The binder covers a patch of helices and neighboring strands on a putative quinol monooxygenase from Vibrio, a surface that mixes hydrophobic side chains with polar and charged ones. The binder is a nanobody, and it reaches this patch with its CDR2 and CDR3 loops. All structures and binding outcomes here come from computational prediction, not from measurement.

Target sequence: MYAVIVNFDIVPDEFDAFLPQMKANANASLQEPQCEQFDVCWNEGENTVFLYELYHSEEAFQFHLETAHFKHFNETTHHMISGKRITCFSQVHQNTRSDNS

Starting nanobody: QVQLVESGGGLVQAGDSLRLSCAASGRTSSLYNMAWFRQAPGKEREFVAAIELKFGIPYYADSVRGRFTISKDNAKNTVNLRMNSLKSEDTAIYYCAAISNDYLPLFEKEENYDYWGQGTQVTVSS

Residues are numbered sequentially along each chain, not by an antibody scheme. Every swap is in the nanobody, and each variant is built on and compared with the best design so far.

What happens when CDR3 takes D to N at position 102 and P to S at position 105? The variant is predicted to bind far worse, with no reliable placement on the target. D102 forms a salt bridge with target R85, which neutral asparagine cannot do, while P105 only grazes target S82 and G83. Either swap could be responsible.

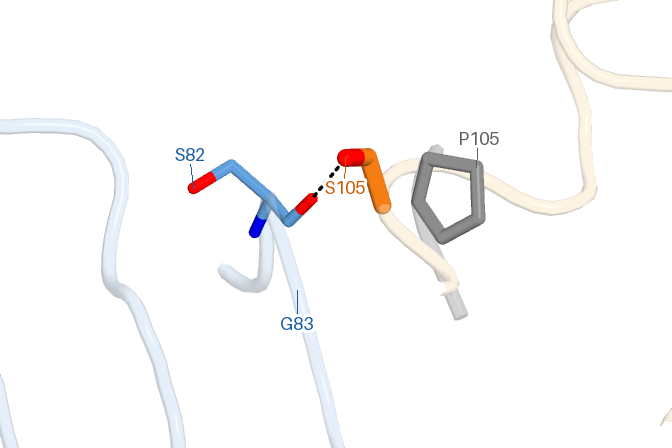
P to S at position 105 near target S82 and G83, with the old side chain gray, the new one orange and target residues blue. The close-ups each come from a single predicted structure, whose polar contacts are dashed; only those that persist from model to model count as bonds in the text.

How does the design fare with Y to Q at position 59, D to E at position 102 and L to R at position 106? Predicted affinity increases, making this the best design so far. In CDR2, Q59 retains the tyrosine's hydrogen bond to target N74 and its contact with H78, and in CDR3, E102 preserves the salt bridge. R106 gives up leucine's packing on target I81 but gains hydrogen bonds to the backbone of H79 and S82. Those bonds may help, though the swaps arrive together.

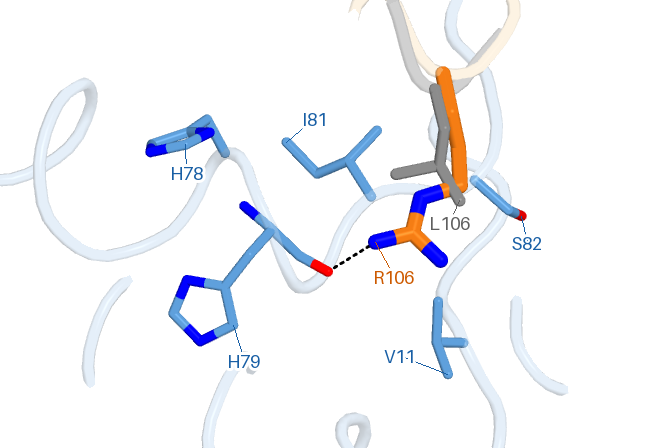
L to R at position 106, with target H78, H79, I81 and S82.

What about going back from E to D at position 102? Predicted binding is essentially unchanged, so E102 stays. Both acids pair with target R85, which suggests that charge matters more here than length.

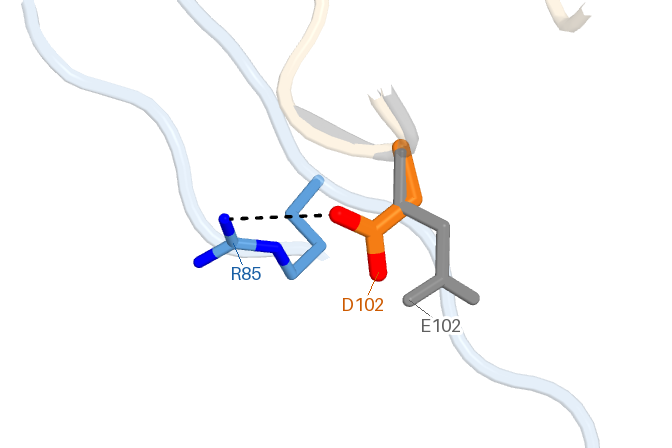
E to D at position 102, beside target R85.

What does F to S at position 107 do? This CDR3 swap is predicted to destabilize the complex severely, leaving no dependable binding arrangement. F107 rests against target H78, and small, polar serine probably cannot replace its hydrophobic bulk.

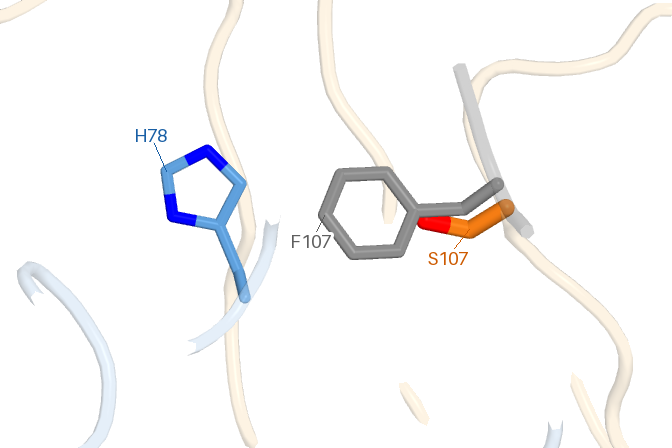
F to S at position 107, beside target H78.

And N to Q at position 33 with F to M at position 107? The variant is a better predicted binder, and both swaps carry forward. Position 33, in CDR1, has no lasting target contact before or after, and M107 loses the ring's contact with H78. Elsewhere, nanobody Q59 gains a hydrogen bond to the backbone of target N74, while Y103 stops packing on target R85. The contacts leave the gain largely unexplained, but methionine may supply bulk that supports the loop where serine does not.

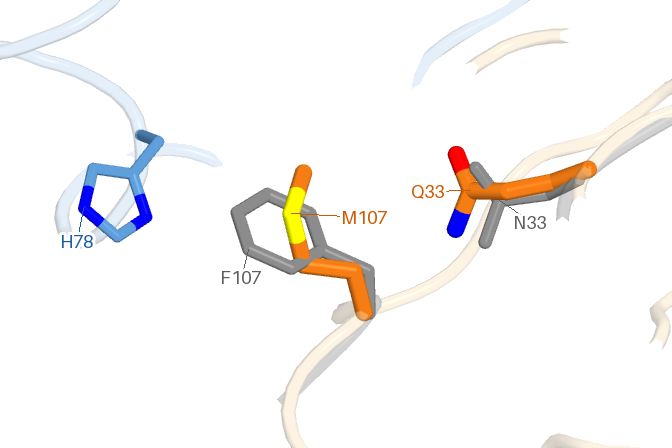
F to M at position 107 and N to Q at position 33, with target H78.

What follows from E to W at position 102 and E to I at position 108? Predicted affinity drops sharply, and the nanobody finds no convincing position. These hydrophobic CDR3 side chains can make neither E102's salt bridge to target R85 nor E108's hydrogen bond to target H78. Their separate costs are unknown.

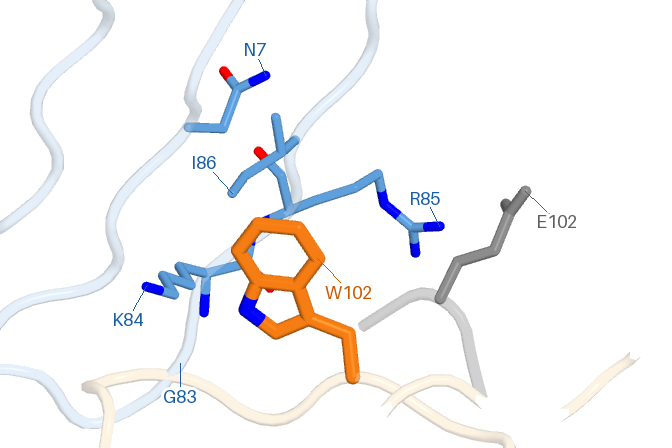
E to W at position 102, laid onto the earlier design's pose, near target K84, R85 and I86.

How does Y to L at position 103 turn out? It gives a much poorer predicted binder. This CDR3 tyrosine hydrogen bonds to target D9 and lies against G83, whereas leucine loses both contacts and leans on R85. Nanobody F55 gains contact with target I86, but that apparently cannot make up for the missing ring and hydroxyl.

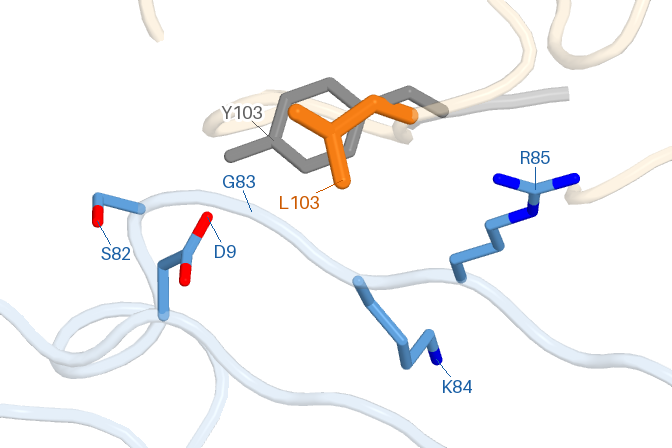
Y to L at position 103, with target D9, G83 and R85.

What is the effect of I to S at position 57? The variant is predicted to bind much worse. I57, in CDR2, nestles against target L65 and F70, while serine only brushes F70 and N74. This greasy helical patch seems to need a larger, nonpolar partner.

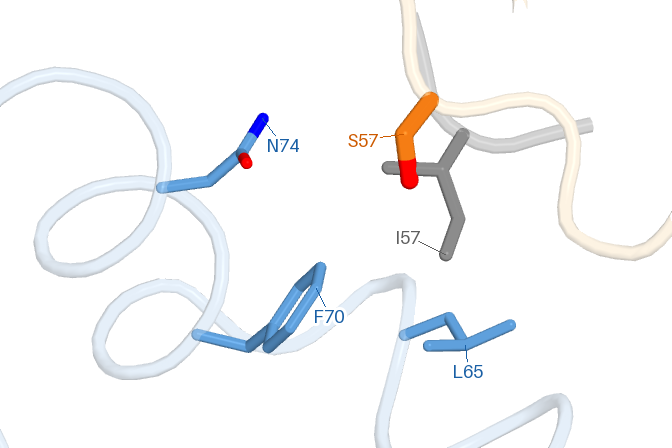
I to S at position 57, with target L65, F70 and N74.

Suppose CDR3 takes E to D at position 102, P to G at position 105 and E to D at position 108? Predicted affinity decreases. D102 keeps the salt bridge and makes little difference in the earlier variant, so suspicion falls on the other swaps. The shorter D108 loses the hydrogen bond to target H78, and G105, though it skims the same target residues as proline, may loosen the loop.

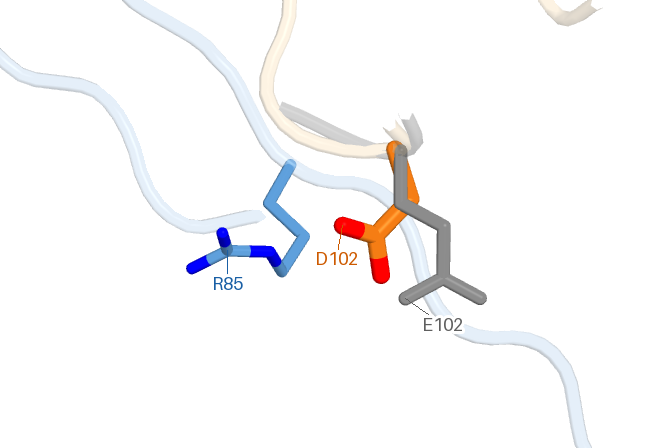
E to D at position 102, next to target R85.

What comes of F to Y at position 55, Q to R at position 59 and E to V at position 102? Together they are predicted to destabilize the complex greatly, and no trustworthy arrangement emerges. F55, in CDR2, sits against target F61, L65 and C88, where an added hydroxyl may fit poorly. Arginine may disturb Q59's bonding to target N74, and valine removes the charge facing target R85. No single swap can be blamed.

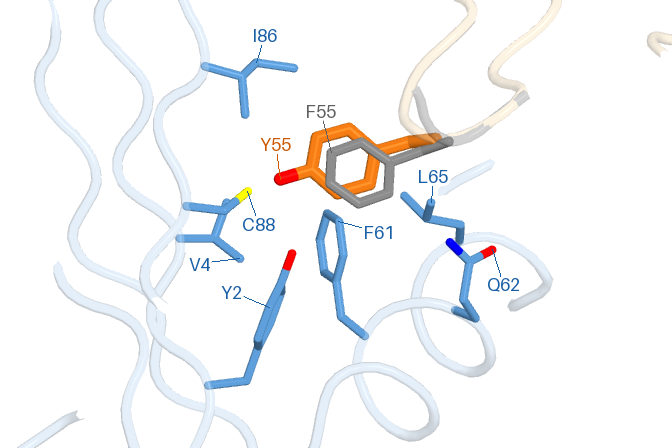
F to Y at position 55, laid onto the earlier design's pose, near target F61, L65 and C88.

How about F to T at position 55? The swap is predicted to stabilize the complex and joins the best design so far. T55 keeps the contact with target F61, trades L65 and C88 for I86, and hydrogen bonds through its backbone to Q62. Nanobody E52 also gains a salt bridge with target K84. The smaller side chain may let CDR2 settle where these polar contacts can form.

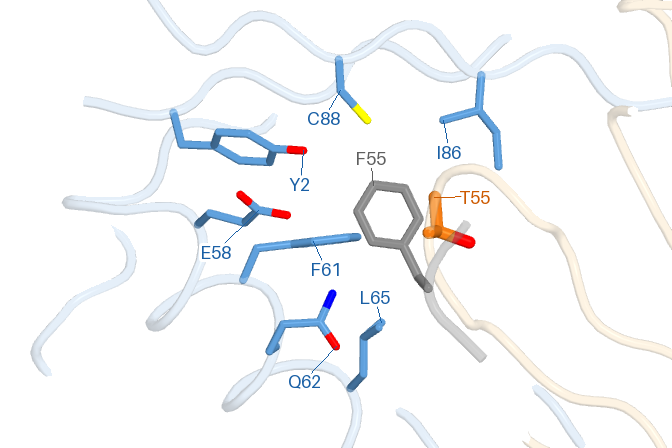
F to T at position 55, with target F61, Q62, L65, I86 and C88.

What does L to D at position 104 bring? The variant is predicted to bind far worse and has no credible placement. L104, in CDR3, pairs backbone to backbone with target K84. Aspartate has the same backbone atoms, so that bond alone does not explain the loss; leucine may help hold the loop in shape.

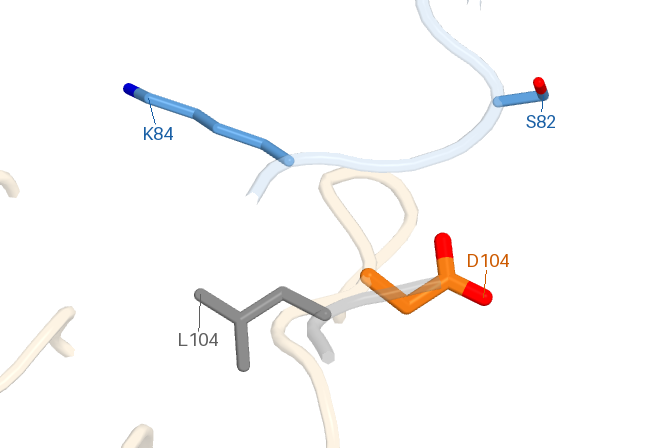
L to D at position 104, with target S82 and K84.

What happens with P to N at position 105? Predicted affinity falls steeply. Neither residue makes much contact with the target, yet nanobody T55 loses its bond to target Q62, Q59 its bond to the N74 backbone, and R106 its packing on S82. Such scattered losses suggest that proline's rigid ring helps position the nanobody.

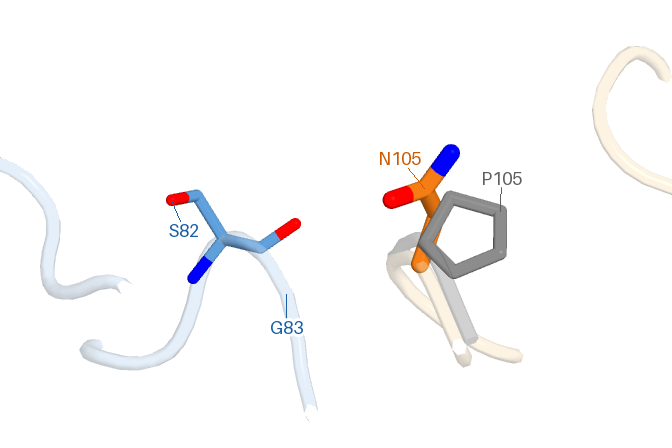
P to N at position 105, near target S82 and G83.

How do I to D at position 57 and L to V at position 104 fare? They make a far poorer predicted binder, with no clear docking position. Aspartate would put a charge against target L65 and F70, where even serine does badly. Branched valine might also disturb the backbone pairing with target K84, but its effect is not isolated.

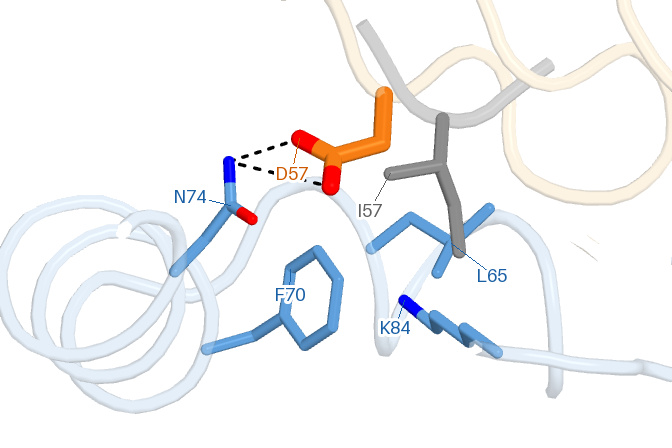
I to D at position 57, with target L65, F70, N74 and K84.

What about P to D at position 105? This is predicted to destabilize the complex substantially. D105 merely grazes target S82, and nanobody Q59 again loses its bond to the backbone of target N74. The result fits a structural role for proline.

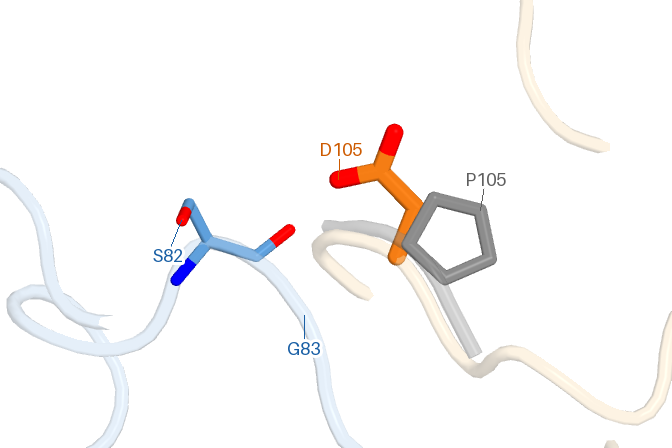
P to D at position 105, near target S82 and G83.

What results from T to I at position 55, E to K at position 102 and P to W at position 105? The variant is predicted to bind much worse, without a reliable placement. Lysine would face the like charge of target R85, tryptophan removes proline's constraint, and isoleucine adds bulk beside target F61 and I86. Any of these could contribute.

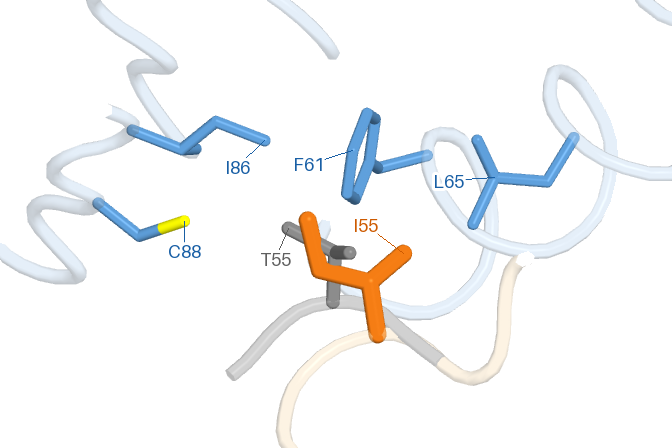
T to I at position 55, with target F61, L65, I86 and C88.

And T to D at position 55? Predicted affinity decreases greatly, and no dependable complex forms in the model. Threonine packs against target F61 and I86. Aspartate is similar in size, so the likely problem is its charge among nonpolar neighbors.

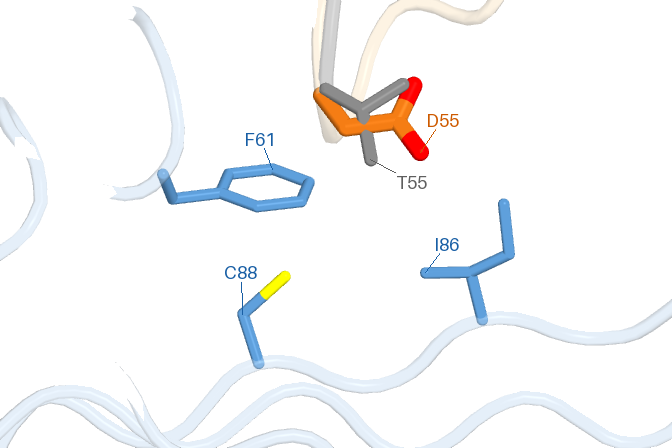
T to D at position 55, with target F61, I86 and C88.

The best design overall carries Q33, T55, Q59, E102, R106 and M107. It is predicted to bind far better than the starting nanobody, with a confidently modelled interface.

Final nanobody: QVQLVESGGGLVQAGDSLRLSCAASGRTSSLYQMAWFRQAPGKEREFVAAIELKTGIPQYADSVRGRFTISKDNAKNTVNLRMNSLKSEDTAIYYCAAISNEYLPRMEKEENYDYWGQGTQVTVSS

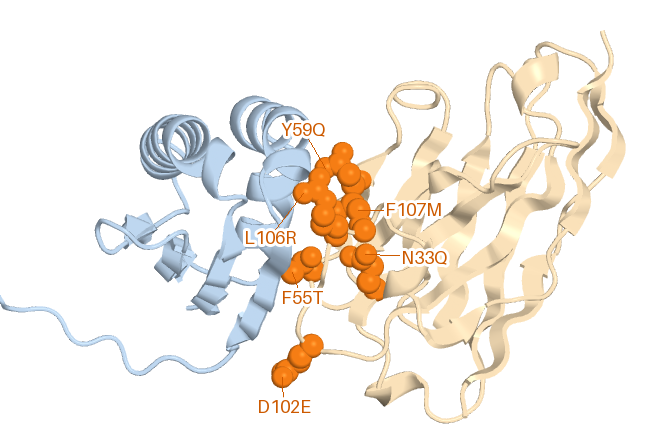
The whole final complex, with the target pale blue, the nanobody pale orange and side chains that differ from the start as orange spheres.

Against this target, the predictions favor a CDR2 with small, uncharged threonine at position 55 beside target F61 and I86, and hydrophobic isoleucine at 57 against L65 and F70. In the best design, nanobody Q59 hydrogen bonds to target N74, and E52 pairs with target K84.

In CDR3, they favor either acid at 102 for target R85, tyrosine at 103 for D9, and leucine at 104, whose backbone pairs with K84. Proline at 105 and a sizable hydrophobic residue at 107 seem to matter despite little direct contact. Arginine at 106, which reaches the backbone of target H79, and glutamate at 108 belong to the best design, though neither is tested alone.

The predictions argue against aspartate at 55 or 104, serine at 57 or 107, leucine at 103, and replacing P105. Every variant lacking an acid at 102 is also a far poorer predicted binder, although each carries other swaps.